# Fitting a minibinder to a STAS domain-containing protein

How can a binder cover exposed hydrophobic side chains while accommodating the charges around them? That was the problem at this largely helical site on a STAS domain-containing protein from Rhodospirillales, where aromatic and small nonpolar residues lay among acidic and basic ones. All structures and binding effects described here were computational predictions, not experimental measurements.

Target sequence, possibly one domain of the protein: MQAAERTYPVDVPGVGHFVFRKRLIRDQIRIQAEAVRITGGPTDDPDLKDISLAMATLIVLIKEAPAGWNVEYLDPLDRDVSAELWKVFGALRVAEDRFRGGA

Starting minibinder, 90 residues: SLLARLEDAGDNPHSRDDQRRLMVERHDYLVRAHAASGGKSQRVKDLIDEMFAVVGRILFKPENPESTEASIKRDIRELVRLFQEYLAAQ

Co-folded model of the target and the binder:
């Protein structure tokens, strides 16, 4: 019953405080499905593929975000907004590295 | 030394594990640089944010199986360029 609550906090400089879910194998399935939903189907644009997968990852793994911060309202074609997305994603990956037995 | 390690990574192939470790170290540097940026110009602050974004893109690459070594090297070289600009702008 209580095995589902696996989260960790991350402070993202210049953005705020997040709480992420620990990534599970079934989350990867959800992330792939969400990425397809975001693009509305297959795409050959490699930048759109990358950013949609990053957005999908954040949608699935963010449990809490700063007030007013919502990954689904980010315009992926806006360079300032996409930079913030990549900054938050980078912080997630660094935190995941530390939990996966980083040295 | 950090600039030299980044330049080497941009010029020479490394394992994905080595690249990840270098990016984690760069991220931690940027956290400290951001914390120390209160009296710095807007250009310095913008460069820090751009570097965070590039690090995030590099850390993303393993999630895309179509990523190429050339694509990763291009992003690392962009990070080198930004870091050189950052050092000059301080």
């Amino acid at each position: 019953m209580q095995a589902a609550e696996r989260t960790y906090p991350v402070d993202v400089p210049g953005v705020g405080h997040f709480v992420f879910r620990k990534r599970l194998i079934r989350d990867q399935i959800r992330i792939q499905a969400e990425a397809v939903r975001i693009t509305g189907g297959p795409t050959d644009d490699p930048d759109l593929k990358d950013i949609s997968l990053a957005m999908a990852t954040l949608i699935v793994l963010i449990k809490e975000a700063p007030a007013g911060w919502n990954v689904e309202y980010l315009d992926p074609l806006d360079r300032d907004v996409s930079a913030e997305l990549w900054k938050v994603f980078g912080a997630l990956r660094v935190a995941e590295d530390r939990f996966r037995g980083g040295a | 030394s950090l600039l030299a390690r980044l330049e080497d990574a941009g010029d020479n192939p490394h394992s994905r594990d080595d690249q990840r470790r270098l990016m984690v170290e760069r991220h931690d540097y940027l956290v400290r640089a951001h914390a120390a940026s209160g009296g710095k110009s807007q250009r310095v602050k913008d460069l820090i944010d751009e570097m965070f974004a590039v690090v995030g893109r590099i850390l993303f690459k393993p999630e895309n199986p179509e990523s190429t070594e050339a694509s990763i090297k291009r992003d690392i070289r962009e990070l080198v360029r930004l870091f050189q600009e950052y050092l000059a702008a301080q």

On binder helix 2, V24 and H27 covered target V94, H34 met target P13, and R20 and D28 formed salt bridges with target D97 and R98. On helix 3, F52 lay against target P13 and K87, while F60 nestled among target D50, L53, A54, W86 and F89. This starting binder was the first working design, and every mutation below was made in the binder.

## Mutant 1: V24L, H34A, N64R

With V24L, H34A and N64R, the modelled interaction got weaker, and the working design stayed unchanged. On helix 2, L24 and A34 kept their predecessors' partners. In the binder's loop, R64 replaced a hydrogen bond to target D50 with a salt bridge, but also brought positive charge beside target K49, which lost its bridge to binder E66. Repulsion may have offset the new attraction.

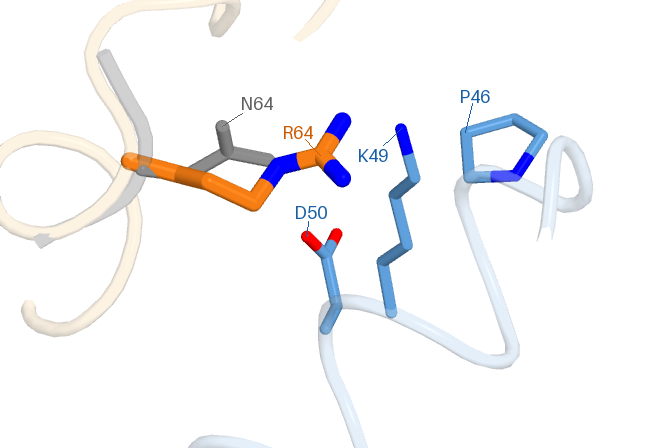
N64R near target P46, K49 and D50, with the old side chain gray, the new one orange and target residues blue. Only one of the repeated predictions is pictured each time, with dashes for its possible hydrogen bonds; the text goes by what most predictions agree on, which may be fewer bonds.

## Mutant 2: H27F, D28E, F52Y

H27F, D28E and F52Y were expected to reduce affinity greatly and were discarded. Binder F27 added target G90 to its contacts, E28 still paired with target R98, and Y52 remained against target P13 and K87. Binder R20 and L59 lost some packing, but these modest shifts did not explain so large a decline.

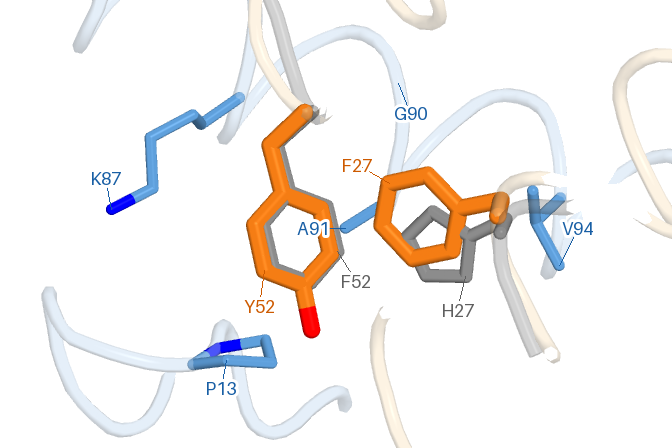
H27F and F52Y with target P13, K87, G90, A91 and V94.

## Mutant 3: H27Q, F60N, E66Q

Combining H27Q, F60N and E66Q weakened the modelled interaction, so none was kept. Binder N60 hydrogen-bonded to the backbone of target D50 but no longer reached target L53 or A54. A small amide probably covered this hydrophobic patch less well than a phenyl ring. Binder Q27 also lost target A91, and neutral Q66 gave up the salt bridge to target K49.

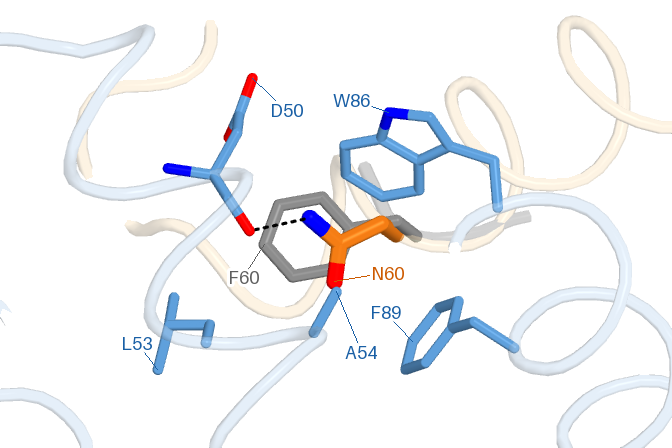
F60N among target D50, L53, A54, W86 and F89.

## Mutant 4: F52G, F60Y, E63Q

The modelled interaction became much weaker with F52G, F60Y and E63Q, which were dropped. Lacking a side chain, binder G52 lost target P13 and only grazed K87, plausibly leaving a gap. Binder Y60 lost target A54. Further along helix 3, Q63 hydrogen-bonded to target R93, where glutamate had formed salt bridges with both R23 and R93.

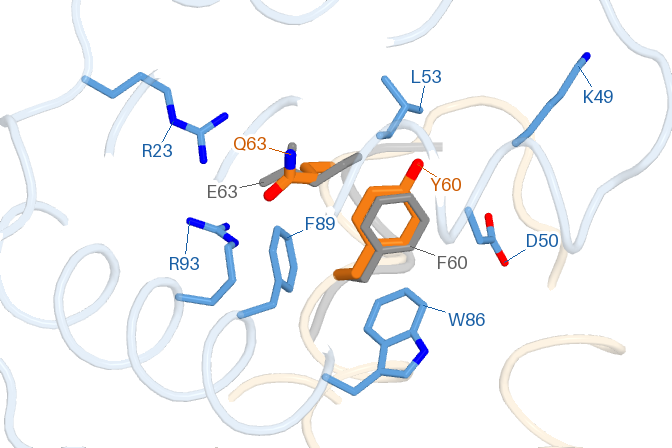
F60Y and E63Q with target R23, D50, L53, W86, F89 and R93.

## Mutant 5: R20F, V31T, L59K, K61E

R20F, V31T, L59K and K61E were predicted to reduce affinity sharply and were rejected. The binder could not be placed reliably, so its new contacts were unknown. Chemically, R20F removed the charge that had paired with target D97, while L59K put a positive charge where leucine had touched target G90 and R93. Either could have hurt.

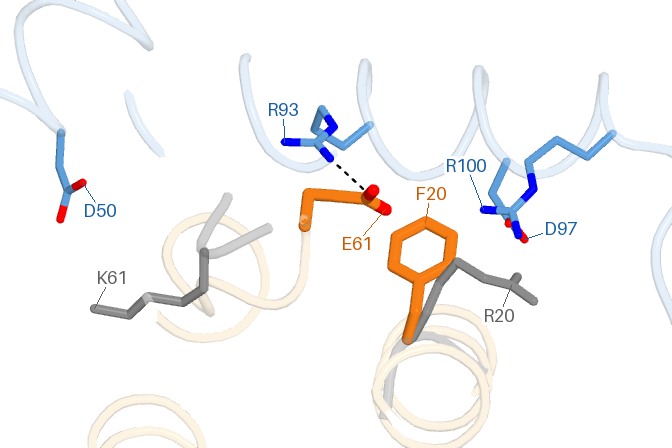
R20F and K61E with target D50, R93, D97 and R100.

## Mutant 6: V24Y, V31F, F52D, A53F

V24Y, V31F, F52D and A53F gave a far weaker modelled interaction and were also set aside. No trustworthy arrangement of the complex emerged. Aromatic rings may have crowded places where small side chains had faced target V94, P13 and A83, and aspartate was probably a poor substitute for the nonpolar ring of binder F52.

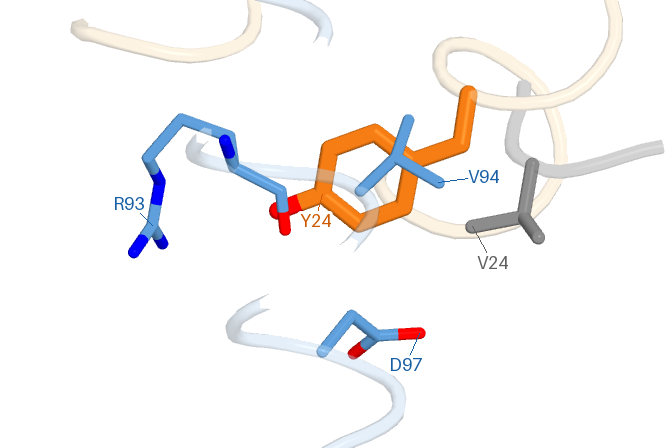
V24Y with target R93, V94 and D97.

## Mutant 7: R21K, R26M, M51Q, F52L

R21K, R26M, M51Q and F52L were expected to enhance affinity, and this mutant became the working design. Binder L52 retained target P13 and K87, suggesting that an aliphatic side chain sufficed there. Binder K21 only brushed the target's C-terminus, while M26 and Q51 made no lasting contact. Binder H34 gained a hydrogen bond to the backbone of target G14, and L59 lost target G90. No single mutation could be credited.

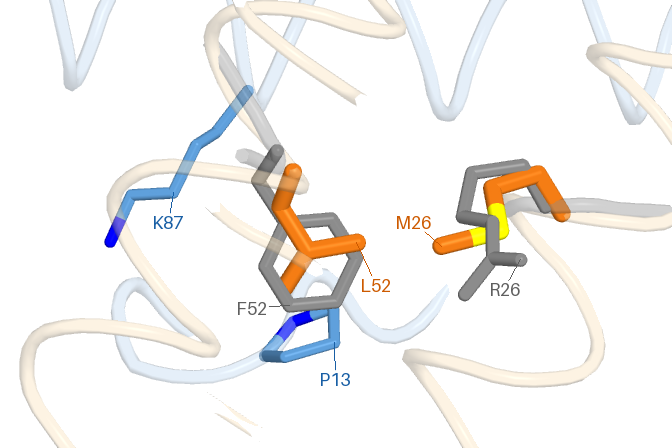
F52L and R26M, with target P13 and K87.

## Mutant 8: R20A, A53I, L59E

Adding R20A, A53I and L59E made the modelled interaction weaker, leaving mutant 7 in place. Binder I53 reached beyond target A83 to W86 and K87. However, A20 could not form the salt bridge to target D97, and E59 placed a negative charge near that same aspartate. The electrostatic cost may have outweighed the extra packing.

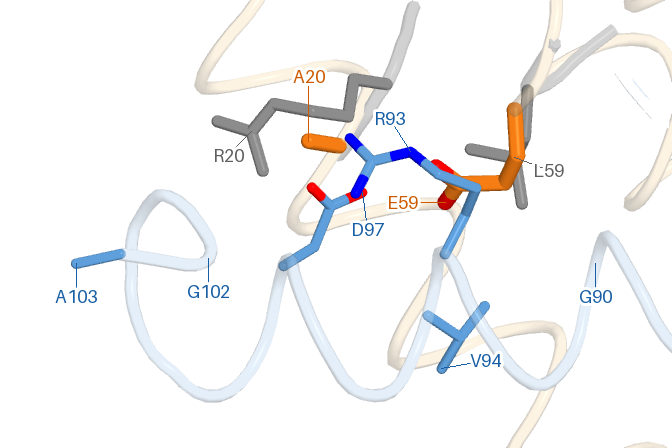
L59E and R20A with target G90, R93, V94 and D97.

## Mutant 9: R20A, L52M, F60Y, E63R

For R20A, L52M, F60Y and E63R, the prediction was a large reduction in affinity, and none was carried forward. Binder M52 preserved leucine's contacts, but Y60 held only target L53 and F89, losing D50, A54 and W86. Its hydroxyl may have been hard to accommodate. The salt bridges from binder positions 20 and 63 also disappeared.

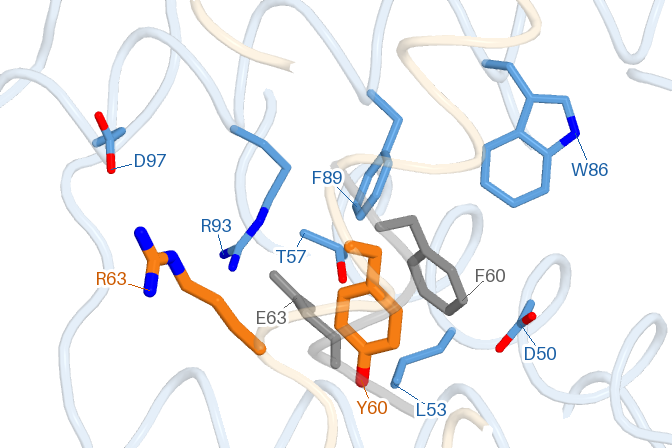
F60Y and E63R with target D50, L53, W86, F89, R93 and D97.

## Mutant 10: L6I, P62V, E66D

With L6I, P62V and E66D, the modelled interaction got stronger, and all three entered the working design. These positions, in helix 1, helix 3 and the following loop, had no persistent target contact before or after. Binder F60, E63 and N64 actually lost contacts with target A54, R23 and D50, respectively, so the interface did not explain the gain. Replacing proline might have steadied helix 3, since proline cannot donate a backbone hydrogen bond.

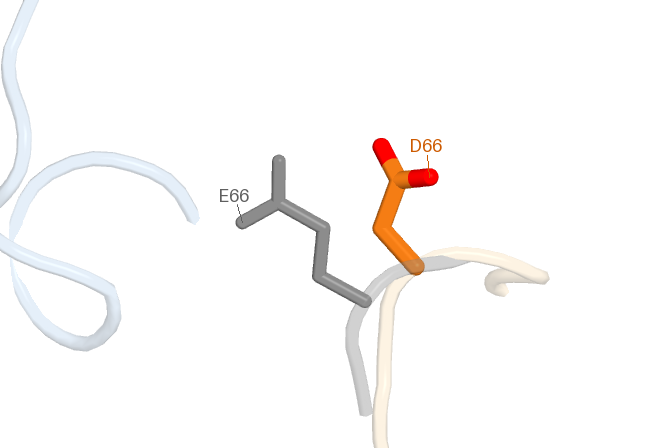
E66D, with no target residue close enough to be drawn.

## Mutant 11: K21L, L52F, E63K

K21L, L52F and E63K left predicted affinity essentially unchanged and were not adopted. Binder L21 stayed clear of the target, and F52 touched target P13 and K87 as leucine had. Binder K63 lost the salt bridge to target R93, while D66 gained one to target K49. The bridge to R93 therefore seemed dispensable here, although compensation was possible.

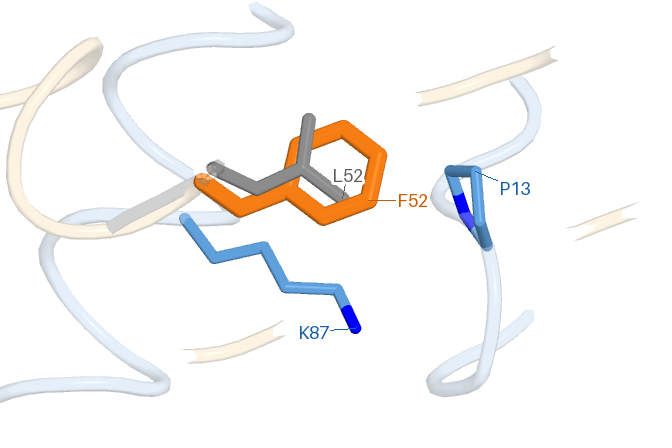
L52F beside target P13 and K87.

## Mutant 12: A53N, L59Q, E63N

A53N, L59Q and E63N greatly weakened the modelled interaction, so mutant 10 remained the working design. Binder N53 hydrogen-bonded to the backbone of target A83, Q59 stayed against target R93, and N63 exchanged a salt bridge to that arginine for a hydrogen bond. Binder R20 also lost its bridge to target D97. Burying amides strips away their water, a cost the new hydrogen bonds may not have repaid.

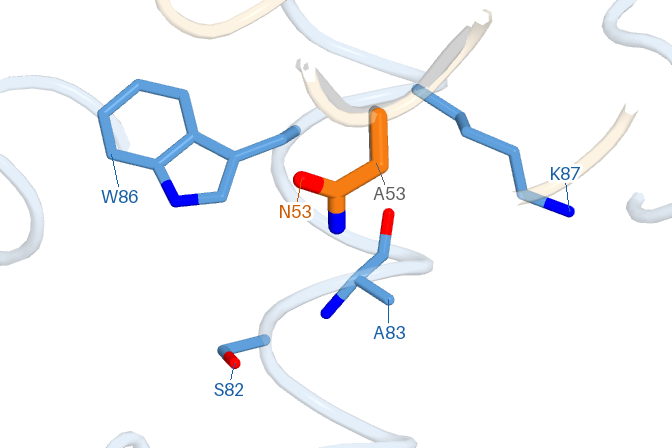
A53N with target S82, A83, W86 and K87.

## Mutant 13: G10A, V31Q, A70E, E78T

After G10A, V31Q, A70E and E78T, the modelled interaction was about as strong as before, and the working design stood. Where valine had only skimmed target P13, binder Q31 rested against it and hydrogen-bonded to the backbone of target D11. The other mutations, in helices 1 and 4, lay outside the interface. The added contacts brought no evident net benefit.

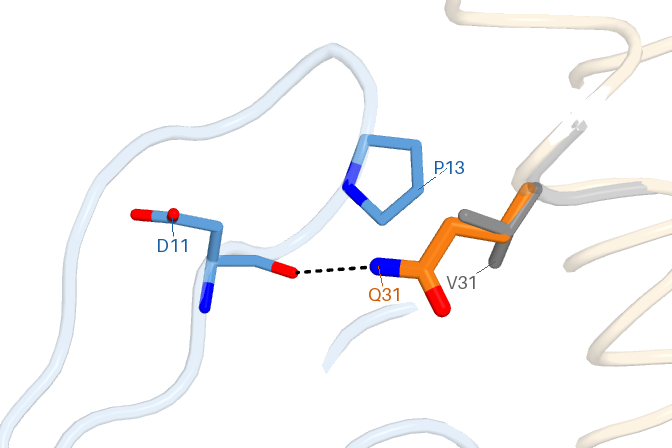
V31Q beside target D11 and P13.

## Mutant 14: D17V, K21R, A53L

D17V, K21R and A53L were expected to reduce affinity and were not retained. Neither V17 nor R21 on helix 2 engaged the target steadily. Leucine at binder position 53 kept alanine's contact with target A83 and added W86. The contacts showed no clear cause, though a larger side chain may have fitted this spot less comfortably.

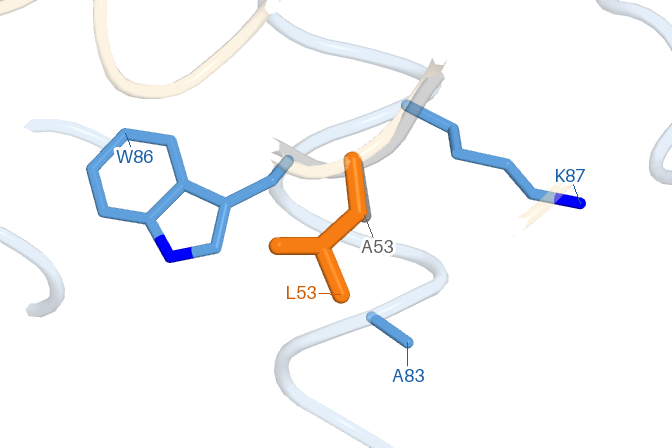
A53L with target A83, W86 and K87.

## Mutant 15: R20G, L52P, K61L

R20G, L52P and K61L produced a weaker modelled interaction and were left behind. Binder G20 lost the salt bridge to target D97, while P52 lost target P13 and made only glancing contact with W86 and K87. Glycine and proline may also have destabilized their helices. Binder L61, like the lysine before it, scarcely reached target D50.

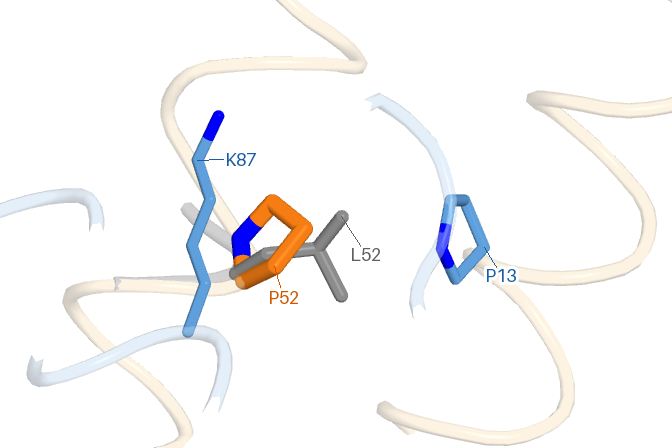
L52P with target P13 and K87.

## Mutant 16: R20A, G56T, R57K

With R20A, G56T and R57K, expected affinity fell steeply, and the mutant was rejected. Its position on the target was too uncertain to assign contacts. Binder G56 had sat close to target W86, F89 and G90, perhaps leaving no room for branched threonine. The other mutations replaced arginines that had paired with target D97 and leaned on W86.

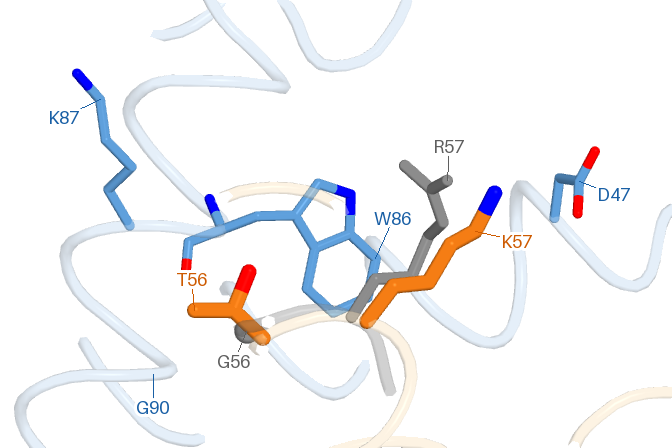
G56T and R57K with target D47, W86, K87 and G90.

## The resulting design

Mutant 10 was the best overall, with a modelled interaction far stronger than the starting binder's and a confidently predicted interface. It carried L6I, R21K, R26M, M51Q, F52L, P62V and E66D. Of these positions, only 52 made steady target contact in the final complex.

Final sequence: SLLARIEDAGDNPHSRDDQRKLMVEMHDYLVRAHAASGGKSQRVKDLIDEQLAVVGRILFKVENPDSTEASIKRDIRELVRLFQEYLAAQ

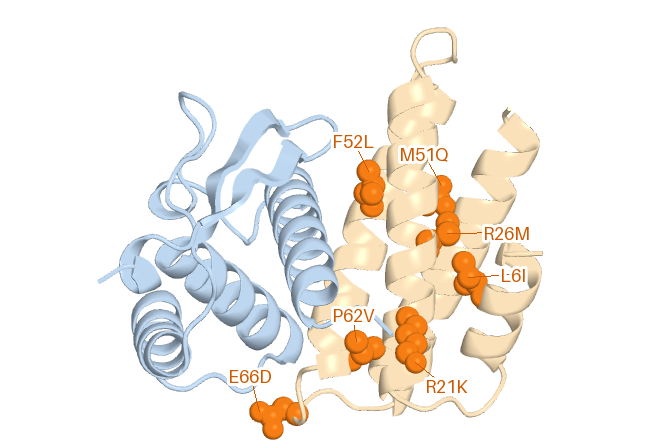
The final complex, with the target pale blue, the binder pale orange and side chains that differ from the start as orange spheres.

## What this target wanted from a binder

Because mutations always came in groups, preferences at individual positions remained inferences. The predictions favored nonpolar side chains along binder helix 3: phenylalanine at 60 against target L53, W86 and F89, leucine or phenylalanine at 52 against target P13 and K87, and leucine at 59 against target R93. They also favored keeping binder A53 and G56 small and R57 against target W86. On helix 2, V24 and H27 covered target V94, and H34 met target P13.

Around this packing, the favored design paired binder R20 with target D97, binder D28 with target R98, and binder D49 with target K87. Every mutant that replaced R20 had lower predicted affinity, whereas the bridge from binder E63 to target R93 appeared more negotiable.

The predictions disfavored combinations that put asparagine or tyrosine at 60, glycine, proline, aspartate or tyrosine at 52, polar or charged residues at 59, bulk at 53 or 56, or new charges beside like charges on the target. Extra contacts alone did not reliably strengthen the modelled interaction. Both favored sets of mutations kept the main hydrophobic contacts while mostly changing residues outside the interface.